A protein surface that mixes an exposed β-strand, greasy patches and charged side chains asks several things of a binder at once: backbone groups need hydrogen-bond partners, nonpolar groups need cover, and charges need compatible neighbours. The surface here belonged to a cytokinin riboside 5'-monophosphate phosphoribohydrolase from Gammaproteobacteria, and the binder was a 72-residue miniprotein. Every structure and effect on binding described here came from a computational prediction of the interface, and none was measured.

Target sequence: MKNLCIFCGAQRGNNPDFESTLLALAQILIAREITVVYGGGSVGLMGILADYIVQNNGRIIGVIPESLADRELLHHNLTECHIVGSMHLRKQKMHELSDAFVLAPGGFGSIEEFFEALTWTQLGLHEKPCGILDINGYYKHLLLFLEDALETGFLSHQDHRRVLVSSNPEALMSMMEAH

Starting binder: DDDDDEALLASLALLLRLLRVALRYIQKGKKKKKKKPKRPMRFVLEWESPSASSDDGGETRRLTLVFDLPPN

This is the structural model for those sequences.
Amino acid sequence: MKNLCIFCGAQRGNNPDFESTLLALAQILIAREITVVYGGGSVGLMGILADYIVQNNGRIIGVIPESLADRELLHHNLTECHIVGSMHLRKQKMHELSDAFVLAPGGFGSIEEFFEALTWTQLGLHEKPCGILDINGYYKHLLLFLEDALETGFLSHQDHRRVLVSSNPEALMSMMEAH
Amino acid sequence: DDDDDEALLASLALLLRLLRVALRYIQKGKKKKKKKPKRPMRFVLEWESPSASSDDGGETRRLTLVFDLPPN
């Protein structure tokens, strides 16, 4: 694994564990020389993640659409800054750059982007691991919904097993590297 | 022919917008000047342009411009 995409919120959330656990993951990635791919934002958990990686001499690639760059501050000192002409290209480029995907705490955009990556795996377009870093049970109800979808027949057992889950960053990375 | 010119102008306009974003980002980084990057920072600009020779089916060309900002 060389490049890991992290989807996380443009807000910080209301629990300091969101930041501290996300940065524990980032520390592991820096130590293993894994490049982070992210949405290019400079605020919320995205900004905290990018600040930490830059300050600790890690590698990070941001991908931001032109339409959002005028409205949001881009993070400076990234390893690479990809500025793309559309949201479609942003999603496509993040997938092309990444060997694996992690969902950390976030809202609609983070969840949507992760499930798009997961759908590509389901359709057999790639075999890249997809994991959820479930900090303090933030995704408890999402995970219960996925169990319901399995039980009611909307997900196969194979589909359900594609979603790797841990609250512990080291454990999640071990599961994703073994996948 | 007039459609070819419109497609070219639209593609150029988008490239110029992407370049303006990159230049604004570079300019803000220089003003902060407290720390320099350890290695060159790479900019990758990417956009789609309609094919001038294509009628239907809407194949687009994916265009890319790459340049490096030196560490100094």

In the starting model, the binder's first strand paired with the target's through backbone hydrogen bonds from Arg42, Val44 and Glu46 to target Thr79, Cys81, Ile83 and Gly85. The binder's helix lay alongside, with Leu18 and Val21 on target Ile83 and Tyr25 against the target loop from Leu74 to Asn77. Salt bridges joined binder Arg17, Arg24, Glu46 and Arg62 to target Glu66, Asp70, Lys93 and Glu96, respectively. All swaps were made in the binder, each time on the baseline, meaning the best design so far.

Trial 1 combined Lys32→Ser, Met41→Gln, Leu45→Ile and Ser51→Asp, and was predicted to be deleterious. Lys32, Met41 and Leu45 had rested on the target's His76, Leu78 and Ile83, respectively, whereas their replacements only grazed the surface. Position 51 had no lasting contact either way. Looser packing probably outweighed a new salt bridge from binder Arg42 to target Glu80, and the starting design remained the baseline.

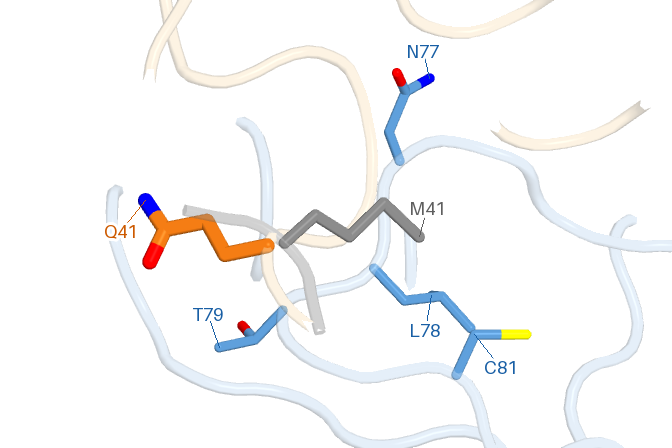
Met41→Gln near target Asn77, Leu78 and Thr79, with the old side chain in gray, the new one in orange and target residues in blue. Only one of the repeated predictions is pictured each time, with dashes for its possible hydrogen bonds; a bond that most other predictions lack is treated as absent in the text.

Trial 2, Tyr25→Leu with Lys28→Leu, was predicted to be beneficial. Leu25 gave up the tyrosine's hydrogen bonds to the backbone of target His75, His76 and Asn77 but still packed against Leu74 and His76. Leu28 also settled on His76, where the lysine had made no stable contact. Nonpolar cover for this loop may have been worth more than the lost bonds. Both leucines entered the baseline.

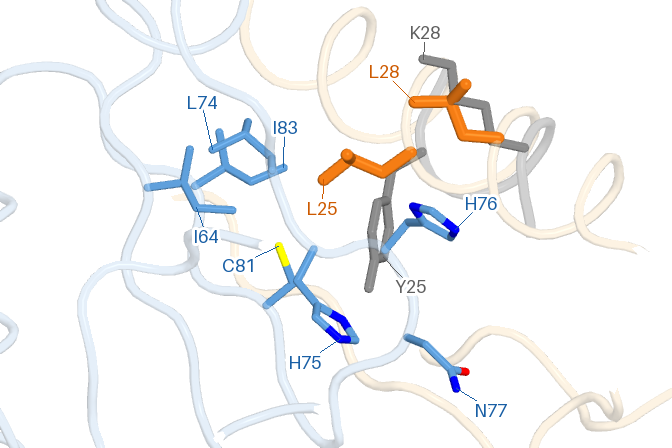
Tyr25→Leu and Lys28→Leu beside target Leu74, His75, His76 and Asn77.

In trial 3, Arg24→Phe, Pro37→Phe, Arg42→Asp and Glu46→Thr were predicted to be strongly deleterious. The binder could no longer be placed reliably, so only the old contacts offered clues. Arg24 and Glu46 had formed salt bridges with target Asp70 and Lys93, which neither replacement could do. Arg42 had lain against target Glu80, where an aspartate might be repelled. The set was dropped.

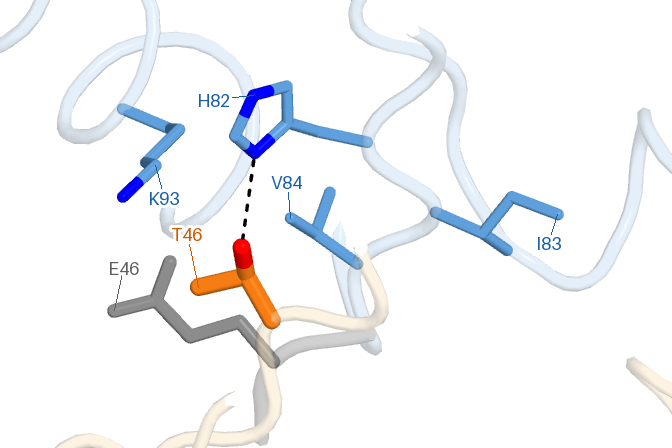
Glu46→Thr with target His82, Ile83, Val84 and Lys93.

Trial 4 paired Met41→Ala with Val44→Thr, and the predicted effect was strongly deleterious, leaving no trustworthy model of the complex. Met41 had covered target His76 and Leu78, probably beyond an alanine's reach. Val44 had packed on target His82 from the middle of the paired strand, and threonine, though similar in shape, replaces a methyl with a hydroxyl. Either change could have been responsible, and neither was kept.

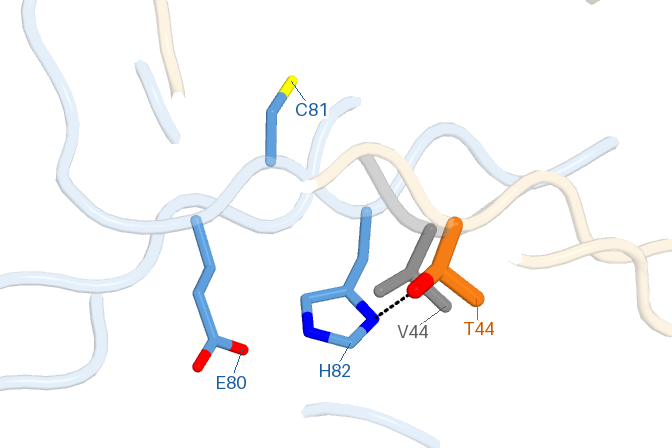
Val44→Thr opposite target Glu80, Cys81 and His82.

Trial 5 introduced Gly29→Ser and Lys32→Asp, which were predicted to be beneficial. Gly29 had only brushed target His76, whereas Ser29 packed against it and hydrogen-bonded to its backbone and to Asn77. Asp32 retained the lysine's packing on His76 and added hydrogen bonds to both target residues. Short polar side chains seemed to suit this end of the loop, although new salt bridges from binder Arg20 and Lys35 to target Asp70 and Asp51 may also have helped. This became the baseline.

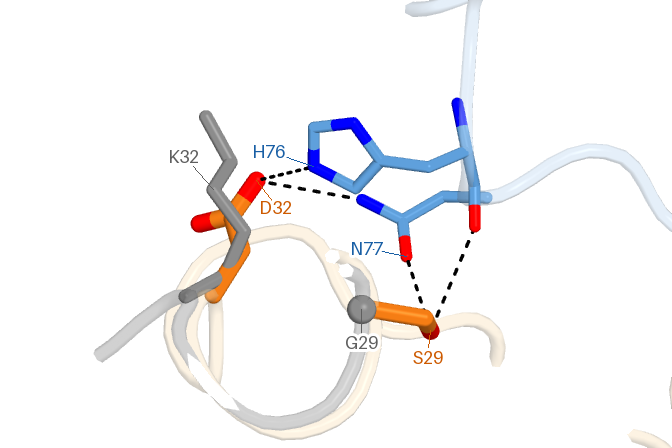
Gly29→Ser and Lys32→Asp next to target His76 and Asn77.

Trial 6, Arg24→Met with Arg39→Asn, was predicted to be strongly deleterious. Met24 lay against target Ala69 and Asp70, but lacked the arginine's backbone hydrogen bond to the first and salt bridge to the second. Asn39 lost the arginine's hold on target Asn57 and Thr79. Binder Leu18 also came away from target Glu66, Ile83 and Val84, suggesting that the helix had shifted. Both arginines were retained.

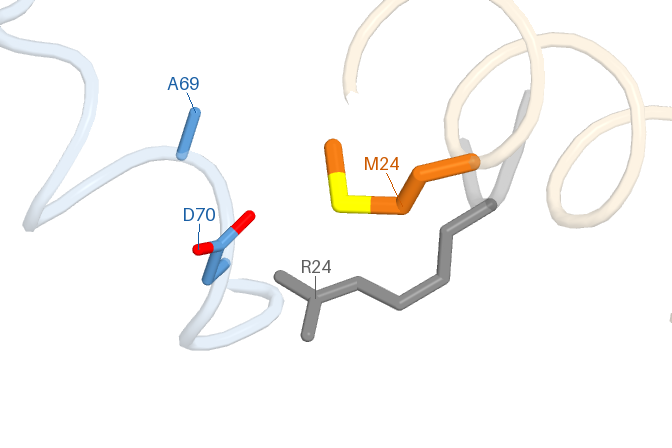
Arg24→Met near target Ala69 and Asp70, with the old binder laid onto the new pose.

For trial 7, Asp5→Ala and Met41→Gln, the prediction was strongly deleterious. Position 5 had no steady contact before or after, while Gln41 kept the methionine's packing on target Asn77 and added a hydrogen bond to the His76 backbone. These local contacts did not explain the result. Farther away, binder Arg17 and Leu18 lost packing on target Glu66, and Leu18 left Ile83, which may have mattered more. The baseline stood.

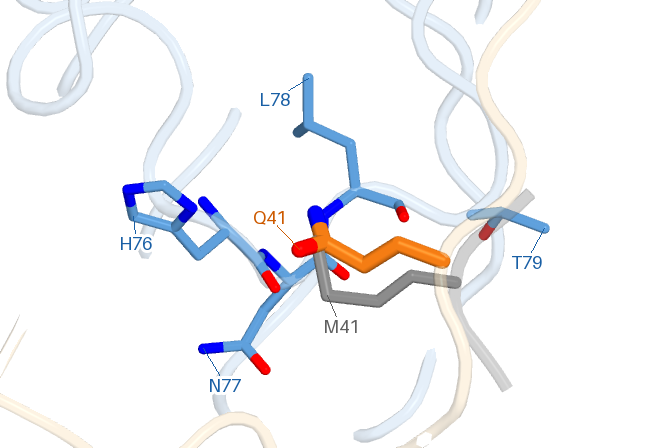
Met41→Gln with target His76, Asn77, Leu78 and Thr79.

Trial 8 brought together Asp1→Gly, Lys36→Tyr, Met41→Lys and Leu65→Tyr, and was predicted to be beneficial. Where Lys36 had scarcely reached target Asn77, Tyr36 lay across Asp51, Val54, His75 and Asn77 and hydrogen-bonded to Asp51. A broad ring with a polar tip plausibly suited this mixed patch. Lys41 added a hydrogen bond to target Asn77, while positions 1 and 65 stayed off the interface. Some polar contacts from the binder's helix disappeared, including the Arg20 salt bridge. No swap was isolated, and all four passed into the baseline.

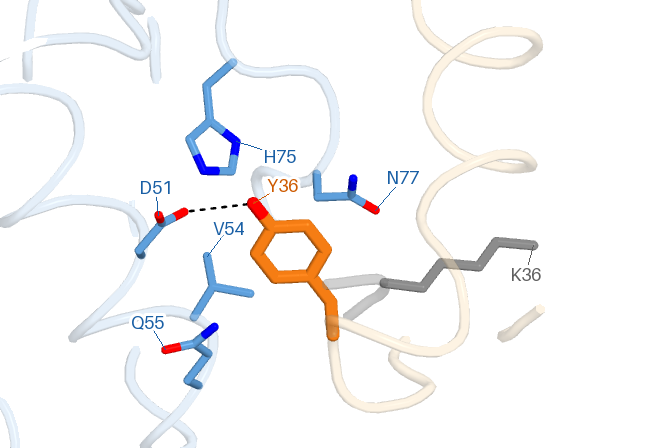
Lys36→Tyr among target Asp51, Val54, Gln55, His75 and Asn77.

Trial 9, Val21→Ile with Gly57→Pro, was predicted to be neutral. Ile21 preserved the valine's packing on target Ala69 and Ile83 and also reached Glu66, while position 57 remained out of contact. There appeared to be room for an extra carbon but little reward for it, so the baseline was unchanged.

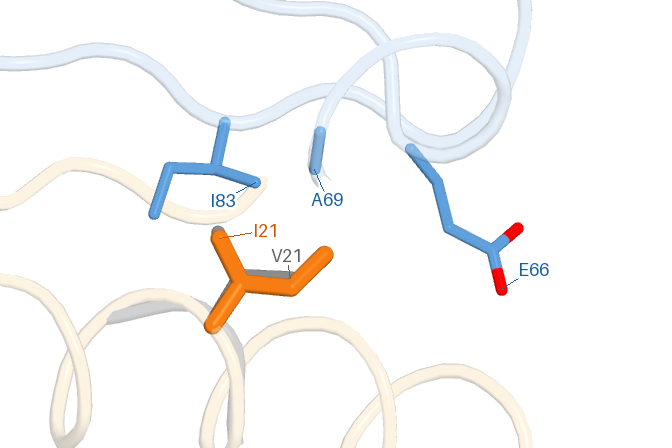
Val21→Ile against target Glu66, Ala69 and Ile83.

In trial 10, Arg24→Thr, Tyr36→Glu, Glu46→Tyr and Glu48→Ala were predicted to be strongly deleterious, and no dependable binding mode emerged. The swaps removed the charges that had paired with target Asp70 and Lys93 and shortened the side chain that had rested on target Leu89. Glu36 would also have brought a negative charge toward target Asp51. With so many plausible causes, none could be singled out, and all four were discarded.

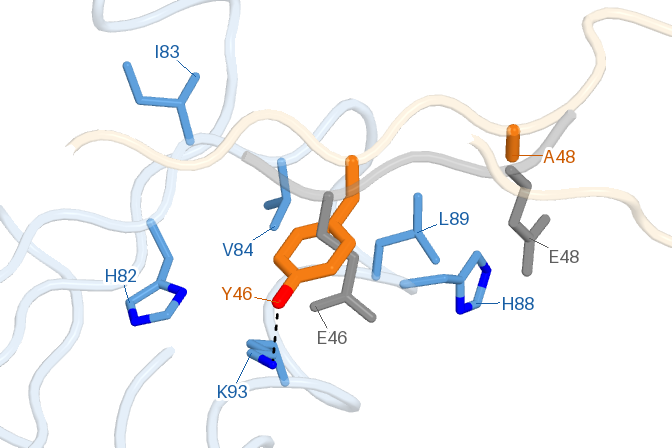
Glu46→Tyr and Glu48→Ala near target Ile83, His88, Leu89 and Lys93.

Trial 11 coupled Val21→Ile to Ser51→Asp, with a neutral predicted effect. Ile21 again added target Glu66 to the valine's contacts, and binder position 51 stayed clear of the target. Binder Ser29 regained hydrogen bonds to target His76 and Asn77, yet these brought no evident gain, and the swaps were not adopted.

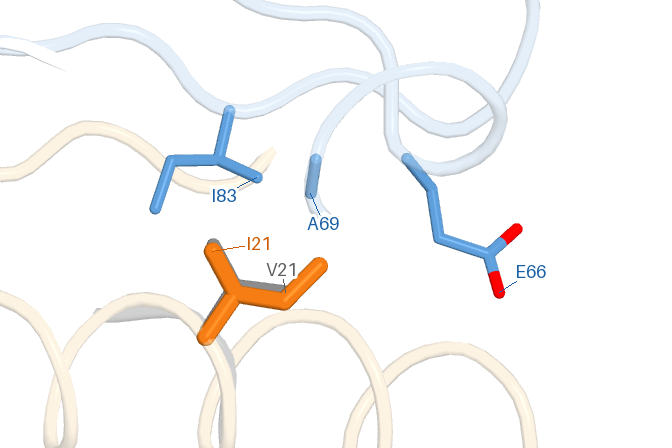
Val21→Ile with target Glu66, Ala69 and Ile83 around it.

Trial 12 comprised Arg24→His, Ser29→Tyr, Tyr36→His and Glu46→Tyr, and was predicted to be strongly deleterious. The binder's position became uncertain. Histidine, shorter and mostly uncharged, was probably a poor substitute for arginine at target Asp70, and Tyr46 could not form a salt bridge with Lys93. Tyr29 may have crowded target His76, while His36 offered a smaller ring to the patch around Asp51. Nothing was carried forward.

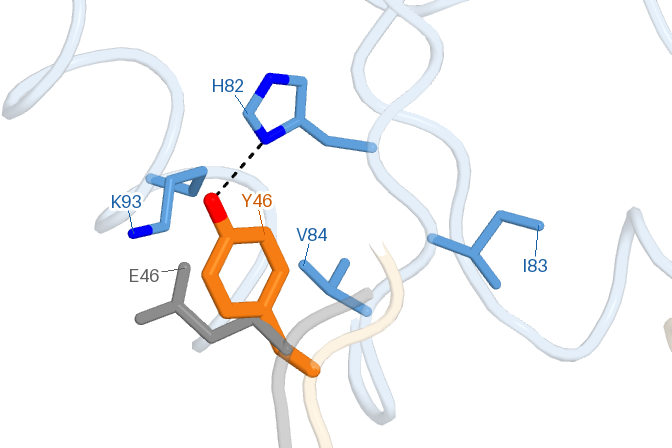
Glu46→Tyr beside target His82, Ile83, Val84 and Lys93.

Trial 13 made Arg17→Lys, Leu25→Phe, Pro37→Val and Arg42→Tyr, a combination predicted to be strongly deleterious. No reliable complex was obtained. Lys17 kept the charge that had paired with target Glu66, but with less reach, and Phe25 added bulk where leucine had met Leu74 and His76. Pro37 had rested on target Val54 and Gln55 and may have stiffened its own loop, while Tyr42 removed a positive charge beside target Glu80. The cause remained unresolved and the baseline was kept.

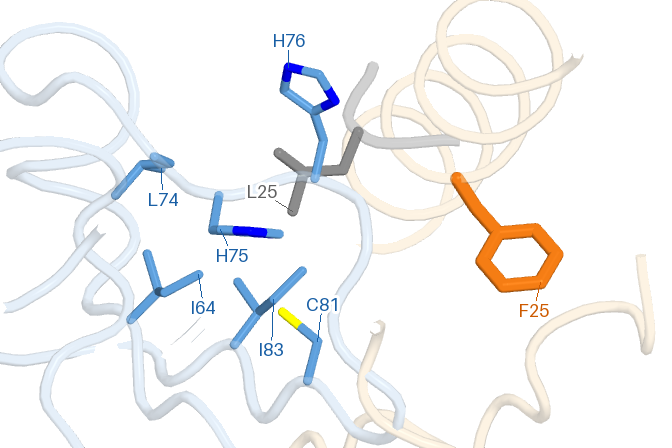
Leu25→Phe near target Ile64, Leu74, His76 and Cys81, with the variant laid onto the earlier design's pose.

In trial 14, Leu18→Phe, Leu25→Arg, Arg39→Glu and Arg42→Lys were predicted to be strongly deleterious, with no credible placement of the binder. Leu18 had packed on target Glu66 and Ile83, and Leu25 on Leu74 and His76, so extra bulk at the first and charge at the second may have unseated the helix. Glu39 also replaced an arginine that had bonded to the backbone of target Gly58, whereas Lys42 preserved the charge near Glu80. The set was rejected.

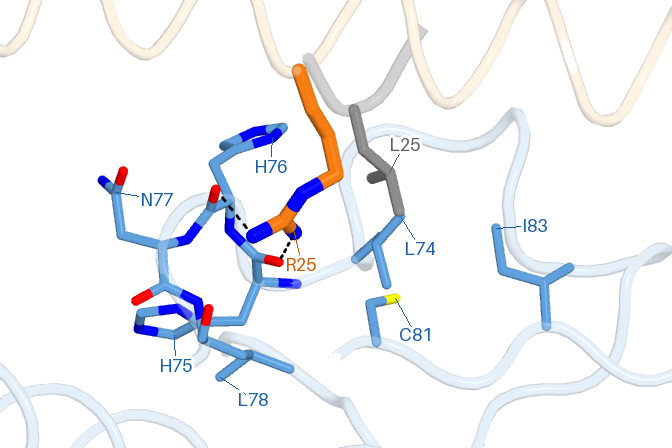
Leu25→Arg facing target Leu74, His76, Leu78 and Ile83.

Trial 15, Val21→Ile with Asp68→Glu, was predicted to be neutral. Ile21 once more touched target Glu66 as well as Ala69 and Ile83, and position 68 made no lasting contact. A new salt bridge from binder Arg42 to target Glu80 and a hydrogen bond from Arg24 to the target's Ala69 backbone made no apparent difference. Valine stayed in the baseline.

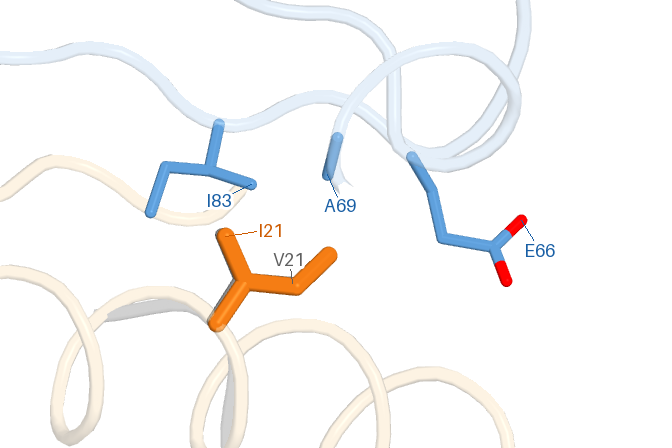
Val21→Ile alongside target Glu66, Ala69 and Ile83.

Trial 16 joined Ser29→Ala to Val44→Ile, and the pair was predicted to be strongly deleterious. Ala29 barely reached target His76, on which the serine had packed. Ile44 kept the strand's hydrogen bonds and the contact with target His82, and extended to Glu80. Binder Glu46 and Arg62 lost packing on target Lys93 and Leu89, perhaps through a shift of the sheet. These modest changes did not fully explain so large a decline, and both swaps were dropped.

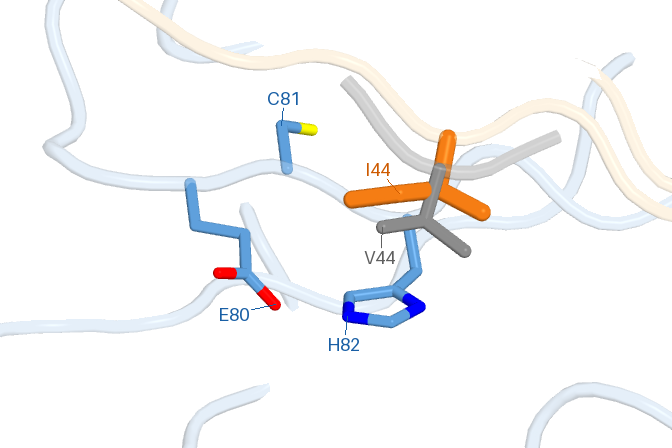
Val44→Ile across from target Glu80, Cys81 and His82.

Trial 17 applied Leu25→Phe, Leu28→Ile, Arg39→Leu and Trp47→Met, which were predicted to be deleterious. Phe25 added target Ile64 and Cys81 to the leucine's contacts, so a ring could fit there. Ile28 stayed on target His76, and position 47 remained marginal. Leu39, however, only skimmed the surface, losing the arginine's packing on target Asn57 and Thr79 and its hydrogen bond to the Gly58 backbone. That loss may have outweighed the added packing, and the baseline held.

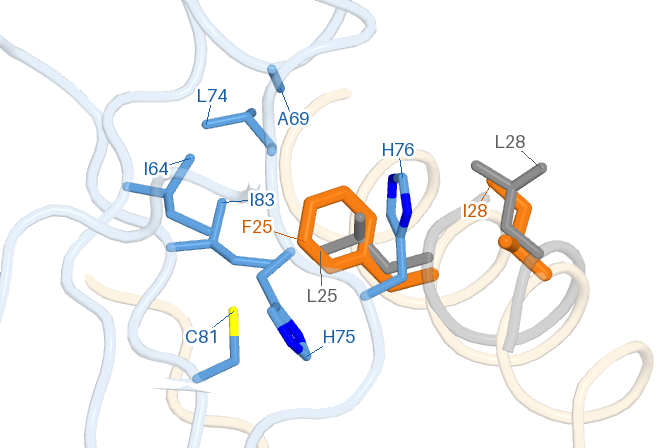
Leu25→Phe and Leu28→Ile with target Ile64, Leu74, His76 and Cys81.

Trial 18 combined Arg24→Gln, Tyr36→Leu, Arg42→Gln and Val44→Ile, and was predicted to be strongly deleterious. The model gave no secure arrangement of the two chains. The glutamines removed positive charges beside target Asp70 and Glu80, Leu36 had no hydroxyl for target Asp51, and Ile44 enlarged the side chain on His82. Any of these could have contributed, and none was kept.

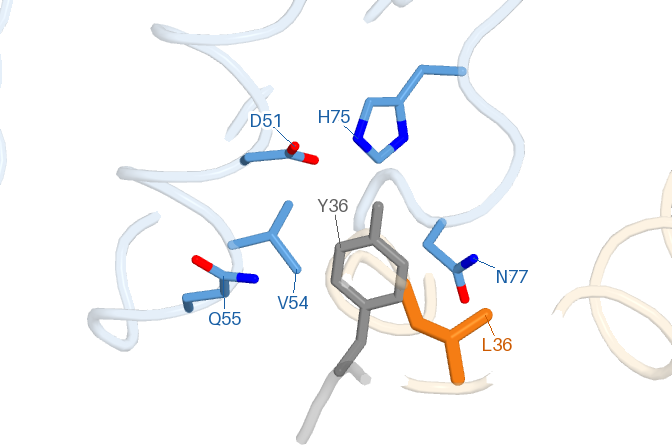
Tyr36→Leu near target Asp51, Val54, His75 and Asn77, with the variant laid onto the earlier design's pose.

The best design overall was the baseline from trial 8, carrying Asp1→Gly, Tyr25→Leu, Lys28→Leu, Gly29→Ser, Lys32→Asp, Lys36→Tyr, Met41→Lys and Leu65→Tyr. Its interface was modelled with confidence, and it was predicted to be far better than the starting design.

Final binder: GDDDDEALLASLALLLRLLRVALRLIQLSKKDKKKYPKRPKRFVLEWESPSASSDDGGETRRLTYVFDLPPN

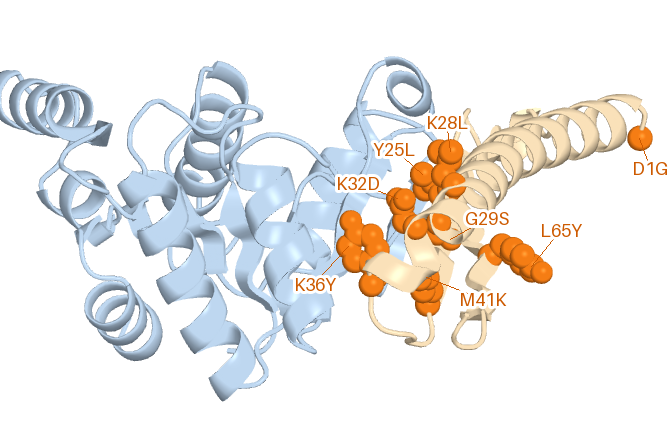
The whole final complex, with the target in pale blue, the binder in pale orange and side chains that differ from the start as orange spheres.

The predictions favored a binder that paired its strand, at positions 42, 44 and 46, with the target's Thr79 to Gly85 stretch, and covered target Ile83 with aliphatic side chains at 18, 21 and 45. Valine and isoleucine served equally at 21, whereas both departures from Val44 appeared only in much poorer designs. The room for improvement lay around the target's Leu74 to Asn77 loop. There the favored binder had leucines at 25 and 28, a small polar serine at 29, a hydrogen-bonding lysine at 41 and a tyrosine at 36 reaching to target Asp51. Asp32 arrived with Ser29, but its contacts did not persist in the final model.

Around this core, the predictions favored complementary charges: binder Arg17, Arg24, Glu46 and Arg62 opposite target Glu66, Asp70, Lys93 and Glu96, with Arg42 beside Glu80 and Arg39 reaching the Gly58 backbone. Every design that replaced Arg24, Arg39, Arg42, Glu46 or, once installed, Tyr36 was predicted to be worse, although always alongside other swaps. On that evidence, the changes to avoid were stripping these charges, altering Val44, and giving up established contacts around target His76 without putting new ones in their place.